Side-chain substitutions in a minibinder against a DUF4365 protein

The target is a DUF4365 domain-containing protein. Its binding site centres on beta strands, with neighbouring loops and a helix contributing to a mix of hydrophobic and charged side chains.

Target sequence: MSTTSATQTLSSTQKGVIGENLLVNAVMKASKGQLSPFKPVADDDGIDVLFFNKETGTSVAIQLKCRTNTDGGGNTTQFDIRKATYNEERQAFVVAALLNENMHGFDCLWFIPMKEVKRIGNKKTDKYVLTPSKIEGSADKYREFRCENHDELAKRIIGECK

Starting minibinder, 81 residues: SPKDILKKAYVPYNDDENDMIALARALVKKFETKEEAEEFMEARKKTFEKMVKEGKLSEKALKLVEKLLPKYKEVVREKLQ

Folding the sequences together gives this model.
């Protein structure tokens, strides 16, 4: 007999805030301060973080898609990019990230140019669905965007600062 | 770009003076005169004040933008020496 008790859990919004703060801290640290994080304070739908490169004077805009990695989720995960906020002409990037269970960091990271989402995503009526493998080294269509760690993520962000 | 950051109402995640100075230096390169930059920054401040009154922006975010203008003036003076 399964017993379900009322438990206090973090909401999807709260988990998003945790993931965003972890991303910001990790990228600042990995870039050794070269990338300065900025947050939108007005409605800029889709963009969660902007990293300003203090050496080049340019910036990279990030839409963060964050989910919790659970043991029962199998070998793949899912991220949805709503068409209402999608713009392939936007010079922005999706960071798709799996929070580890204790939310101290990320188990998986993908850095995806927004313009690639239409090509690699499964098109639905109202969204593009990304289903990357959690298995490192998988030969899926997301492999070229997968980052080994925060250092690799920061390097790719810097490489997009033109 | 620095102009995109200000136009889209972005603020730093932290109150890091070095980040504000770096943004100010990038703005100096973008604007032809100090007066143009000051006019742009004052218009942005008014936009942020309106958003605070409408509950769309925190007062902390407004205060971070307000710190940017003096730092910009400081950088301009340094470049004109």
């Amino acid at each position: 007999m399964s017993t379900t008790s009322a438990t206090q859990t973090l909401s999807s919004t709260q988990k998003g805030v945790i993931g965003e703060n972890l991303l910001v801290n990790a990228v600042m640290k990995a870039s050794k301060g070269q990338l300065s994080p900025f947050k939108p304070v007005a409605d800029d739908d889709g963009i969660d973080v902007l990293f300003f490169n203090k050496e080049t004077g340019t910036s990279v805009a990030i839409q963060l898609k964050c989910r919790t990695n659970t043991d029962g989720g199998g070998n793949t995960t899912q991220f949805d990019i709503r068409k209402a906020t999608y713009n392939e002409e936007r010079q922005a990037f999706v960071v798709a990230a799996l929070l580890n269970e204790n939310m101290h960091g990320f188990d998986c990271l993908w850095f995806i140019p927004m313009k690639e989402v239409k090509r690699i995503g499964n098109k639905k009526t109202d969204k593009y669905v990304l289903t990357p493998s959690k298995i490192e080294g998988s030969a899926d269509k997301y492999r070229e965007f997968r980052c080994e760690n925060h250092d690799e993520l920061a390097k790719r962000i810097i490489g997009e600062c033109k | 770009s620095p102009k995109d950051i200000l136009k889209k109402a972005y603020v730093p995640y932290n109150d890091d003076e070095n980040d504000m100075i770096a943004l100010a230096r990038a703005l100096v390169k973008k604007f032809e005169t100090k007066e143009e930059a000051e006019e742009f920054m004052e218009a942005r401040k008014k936009t942020f004040e309106k958003m605070v009154k409408e509950g769309k922006l925190s007062e902390k975010a407004l205060k971070l933008v307000e710190k940017l203008l003096p730092k910009y003036k400081e950088v301009v003076r340094e470049k004109l020496q």

Every structure and outcome here is a model's prediction rather than an experimental result.

In the starting complex, the binder's short strand, Y10 to P12, runs alongside target F38 to V41, and the following loop places Y13 near target E20. The binder's first helix faces target S36, F38, F52 and K54. Each mutant is made from the running best, initially this design, and compared with it.

The binder bearing V11I is predicted to perform about like the running best, so the substitution is not kept. Either residue at this strand position forms a backbone hydrogen bond with target K39 and rests against target V41. Both are branched and hydrophobic, and the extra carbon seems to add little.

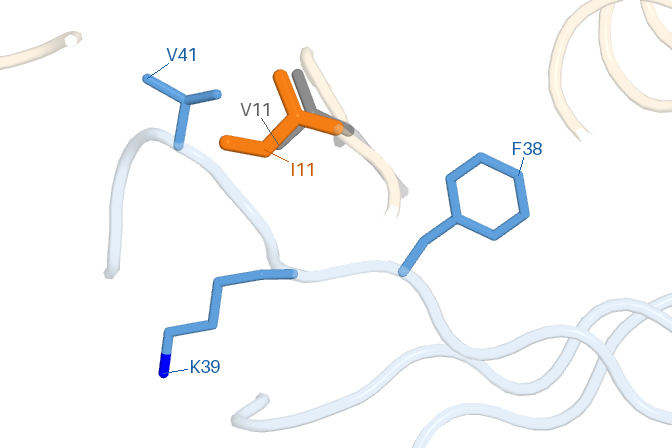
V11I near target F38, K39 and V41, with the old side chain in gray, the new one in orange and target residues in blue. The close-ups each come from a single predicted structure, whose polar contacts are dashed; the text follows the consensus of the predictions, so the two can differ.

For the binder carrying L23G, modelled association is disfavored relative to the running best. L23 reaches from the first helix to target F38 and F52, whereas the mutant cannot be placed reliably on the target. Glycine probably leaves those aromatic rings uncovered and may also loosen the helix.

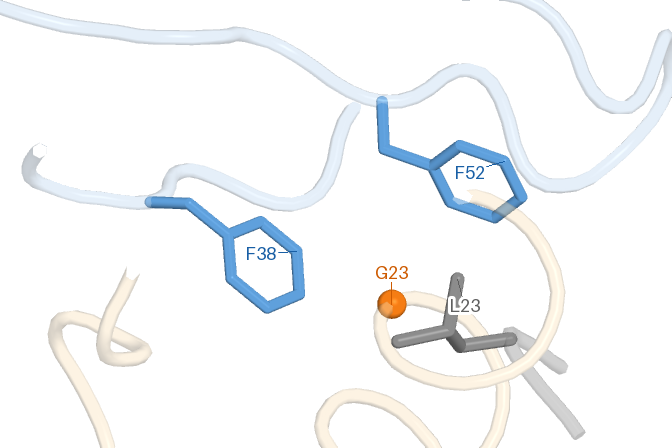
L23G beside target F38 and F52.

Together, Y13R and A61Y push predicted binding sharply downward. Binder Y13 hydrogen bonds to target E20, pairs its backbone with P37 and nestles among V24, P37, F38 and K39. Binder A61, in the third helix, only grazes target V41. The mutant has no dependable pose, and either the lost ring or the added bulk could be responsible.

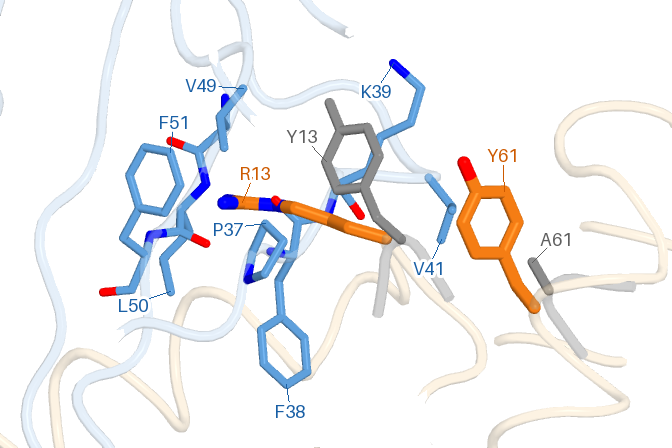
Y13R and A61Y overlaid on the earlier pose, with target residues including P37, F38, K39 and V41.

Calculations indicate that S1R is roughly neutral toward complex formation, and serine stays. The binder's first residue loses a backbone hydrogen bond to target S59, and arginine finds no lasting partner. That bond at the tip of the chain appears dispensable.

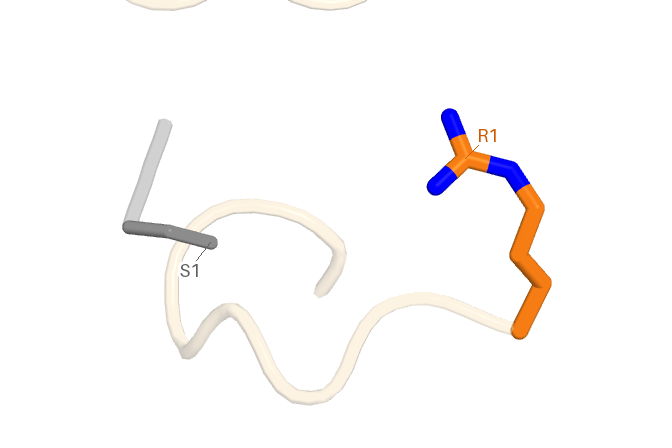
S1R, with the old binder overlaid on the new pose and no target residue near enough to draw.

The mutant with Y13V and D19W is expected to bind less strongly. In the running best, D19 on the first helix hydrogen bonds to target S36 and forms a salt bridge with K54. Tryptophan lacks that charge, while valine lacks the ring and hydroxyl of binder Y13. No clear binding arrangement emerges, and the two effects cannot be separated.

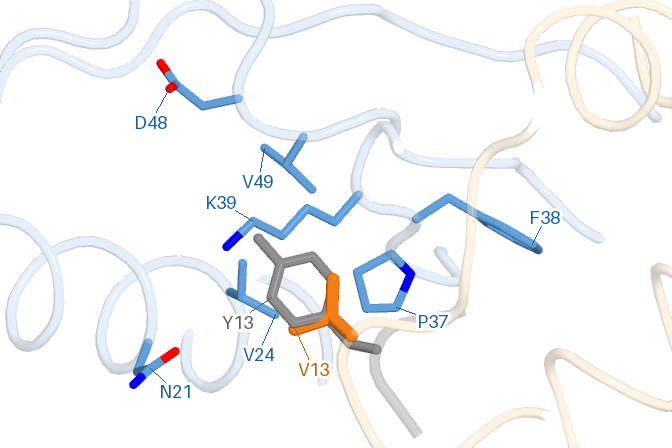
Y13V among target residues including V24, P37, F38 and K39.

Compared with the running best, the binder carrying Y13K shows a large loss of predicted affinity. Tyrosine's contacts give way to an uncertain pose. Although lysine could in principle pair with target E20, its flexible chain is probably a poor replacement for a flat ring against target V24 and F38.

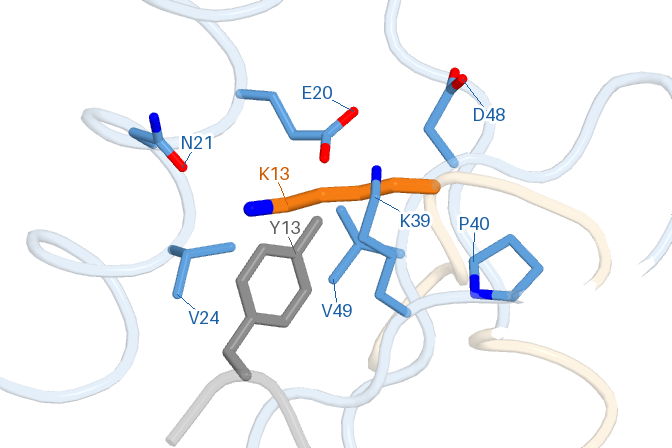
Y13K overlaid on the earlier pose, near target E20, V24 and K39.

The binder bearing V11E falls far behind the running best in the predictions. Valine lies against target V41, but with glutamate the model settles on no convincing complex. A likely reason is the cost of drawing a charged group out of water and setting it beside a hydrophobic side chain.

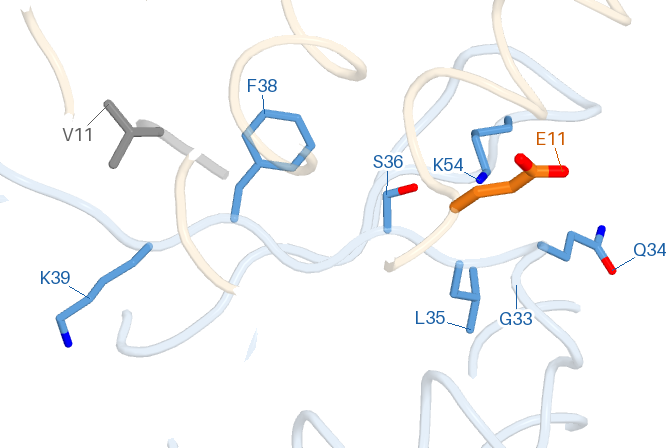
V11E overlaid on the earlier pose, with target residues including S36, F38 and K39.

For the binder carrying L23F, computed association is favored, and this mutant becomes the running best. Phenylalanine retains leucine's contacts with target F38 and F52 and also reaches L50. A larger aromatic side chain plausibly fills this hydrophobic patch more fully. Among other shifts, binder I5 trades target F38 and L50 for R90.

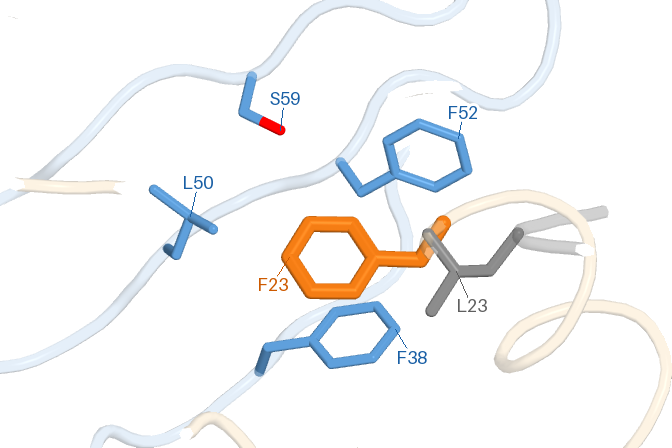
L23F with target F38, L50, F52 and S59.

Y10W, made with L23F now in place, leaves predicted binding about where it was and is not retained. Like tyrosine, tryptophan extends from the binder's strand to target F38, K39, P40 and L50, and it additionally touches I47. There appears to be room for the bigger ring, but little reward for it.

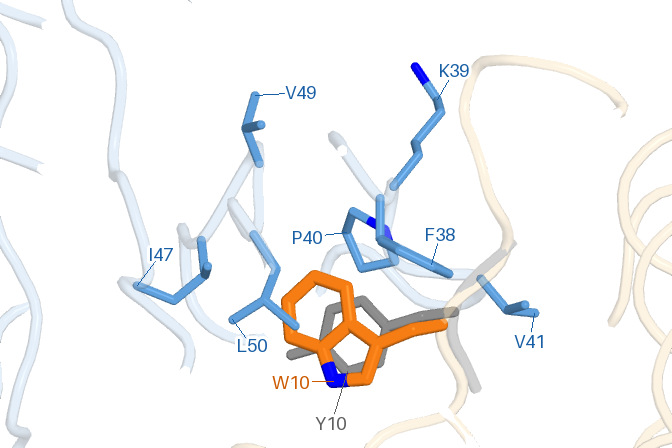
Y10W among target residues including F38, P40, I47 and L50.

Calculations put A9G about level with the running best, so alanine remains. This loop residue loses its side-chain contact with target V41 but keeps the backbone hydrogen bond to it. Binder L6 and K8 also pick up contacts with target L50 and A42, respectively, which may offset the missing methyl group.

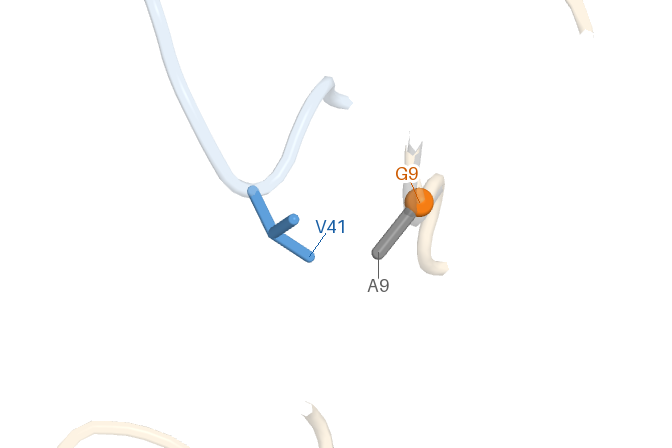
A9G next to target V41.

The V11K mutant is predicted to bind much less strongly. Where valine sits against target V41, lysine yields no trustworthy placement of the binder. Since glutamate fares similarly, the trouble is probably charge of either sign at this point in the strand pairing.

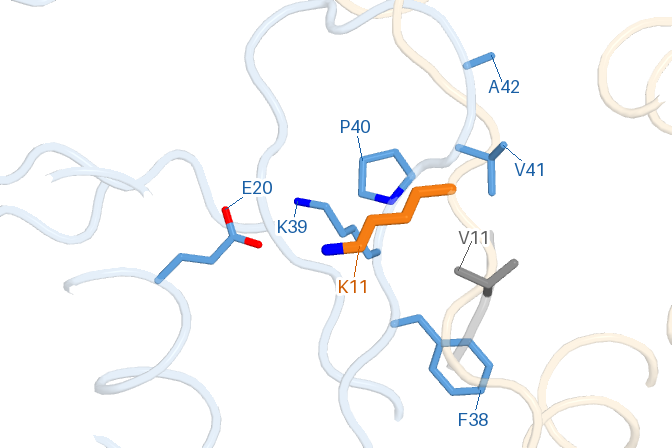
V11K overlaid on the earlier pose, near target K39, P40 and V41.

Relative to the running best, the binder carrying P2I shows essentially no change in computed affinity, and the substitution is dropped. Proline in the binder's opening loop only brushes target Q91, while isoleucine makes a backbone hydrogen bond to it. As at position 1, a bond near the chain's end seems to count for little.

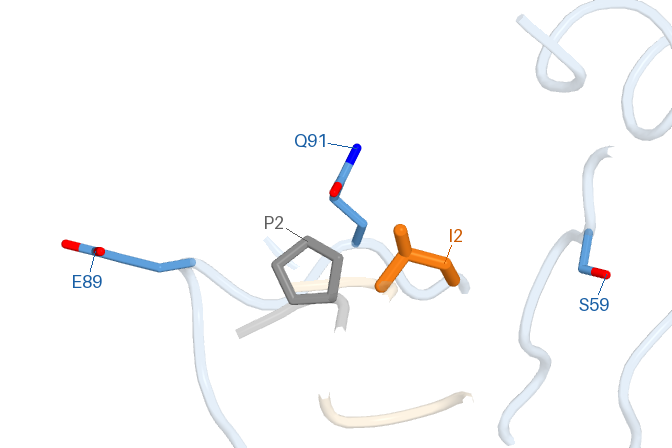
P2I with target S59, E89 and Q91.

The binder bearing P12L is predicted to underperform the running best by a wide margin. P12 presses against target F38, and the leucine mutant has no well-defined pose. Leucine is hydrophobic too, so what matters may be proline's compact shape or its restraint of the backbone between binder V11 and Y13.

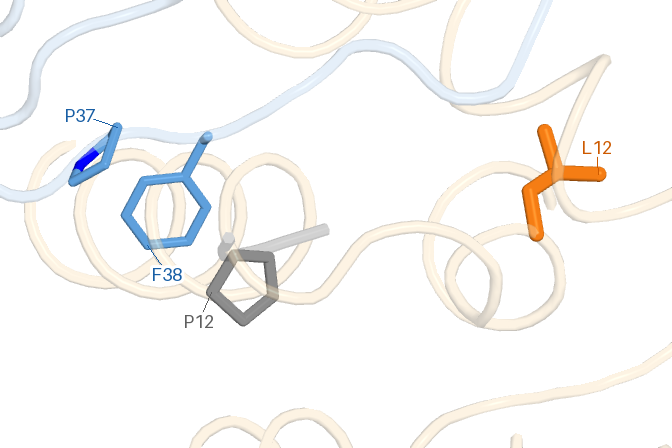
P12L overlaid on the earlier pose, beside target P37 and F38.

For Y13K, this time in the binder containing F23, modelled association is strongly disfavored. The model again cannot position the lysine mutant with confidence. Phenylalanine on the helix apparently does not make up for losing tyrosine's fit against target E20, V24 and their neighbours.

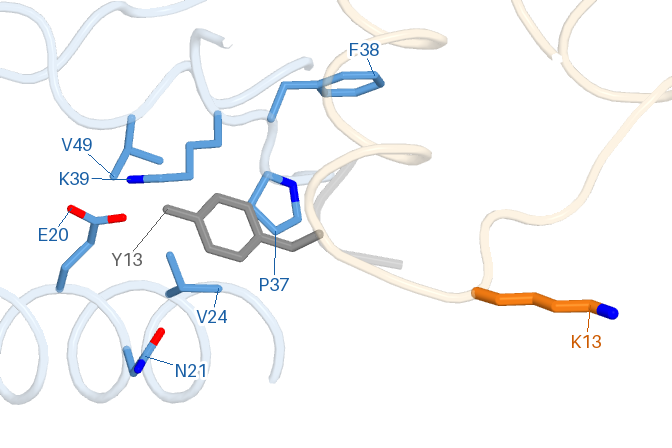
Y13K overlaid on the earlier pose, near target E20, V24, P37 and F38.

Y13R on its own drives predicted binding steeply downward. Arginine offers hydrogen bond donors and a charge opposite to target E20, yet no reliable interface replaces the one tyrosine makes. This suggests that the site needs the ring's shape more than a positive charge, and that Y13R could account for the earlier loss alongside A61Y.

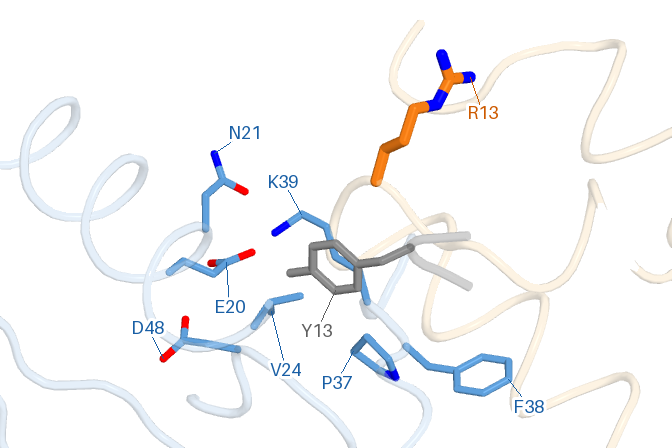
Y13R overlaid on the earlier pose, near target E20, V24, F38 and K39.

Calculations suggest that V11W is about neutral toward complex formation, so valine is kept. Tryptophan preserves the backbone hydrogen bond with target K39 but gives up the contact with target V41, which binder L57 now touches. Position 11 thus seems far more tolerant of size than of charge.

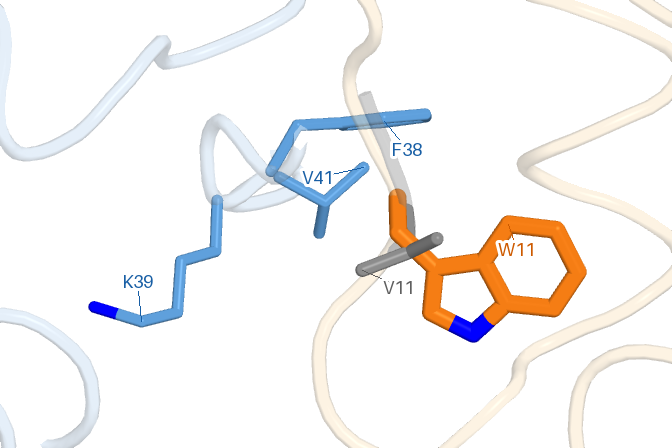
V11W with target F38, K39 and V41.

The L80F mutant is expected to bind much more strongly and becomes the running best. Neither leucine nor phenylalanine at this position in the third helix makes a persistent contact with the target, so the contacts do not explain the gain. An effect on the binder's own fold is one possibility.

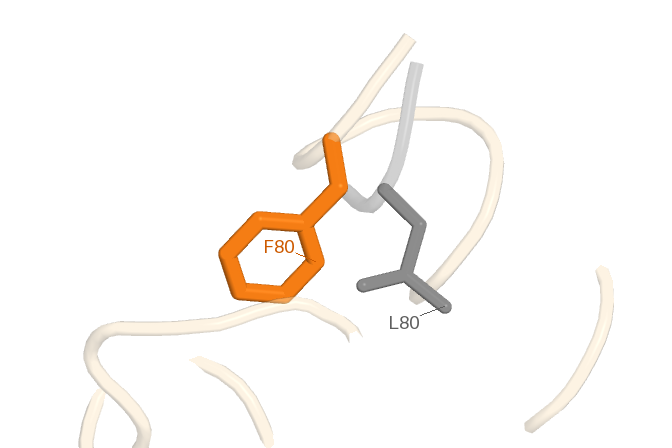
L80F, with the old binder overlaid on the new pose and no target residue near enough to draw.

In comparison to the running best, the binder carrying A9P and P70E shows a gain in predicted affinity, and both substitutions are kept. P9 maintains alanine's backbone hydrogen bond and packing with target V41 and adds contact with A42, perhaps also stiffening the loop. Position 70, in the binder's third helix, has no stable target contact before or after, though glutamate generally suits a helix better than proline. Elsewhere, binder A22 gains contact with target K54 and binder F23 loses target L50. Neither substitution is tested alone, so neither can take the credit.

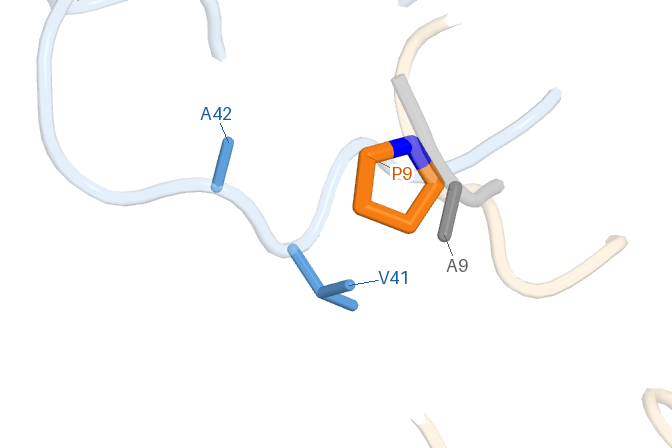
A9P beside target V41 and A42.

The best design overall combines A9P, L23F, P70E and L80F. It ranks far above the start in the predictions, and its interface is modelled with confidence.

Final sequence: SPKDILKKPYVPYNDDENDMIAFARALVKKFETKEEAEEFMEARKKTFEKMVKEGKLSEKALKLVEKLLEKYKEVVREKFQ

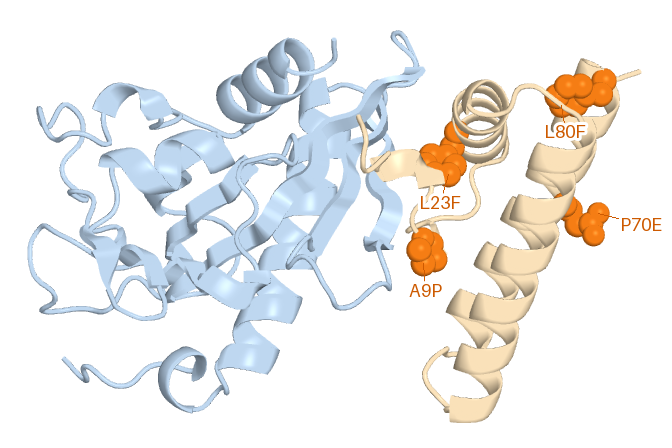
The whole final complex, with the target in pale blue, the binder in pale orange and side chains that differ from the start as orange spheres.

For this target, the predictions favor a binder whose residues 9 to 13 pair their backbone with target P37, K39 and V41. Position 9 accepts alanine or glycine and holds proline in the best design. Position 10 takes a large aromatic ring, tyrosine or tryptophan, and position 11 an uncharged, hydrophobic side chain. Proline is preferred to leucine at 12, and tyrosine at 13 beats every replacement tried, probably because it combines hydrophobic packing with a hydrogen bond to target E20.

On the binder's first helix, the predictions favor phenylalanine at 23 over target F38 and F52, with binder D19 making polar contacts to target S36 and K54. They also favor phenylalanine at 80, away from the interface, while the changes at positions 1 and 2 make little difference. The substitutions they argue against are a charge at 11, leucine at 12, lysine or arginine at 13, and glycine at 23.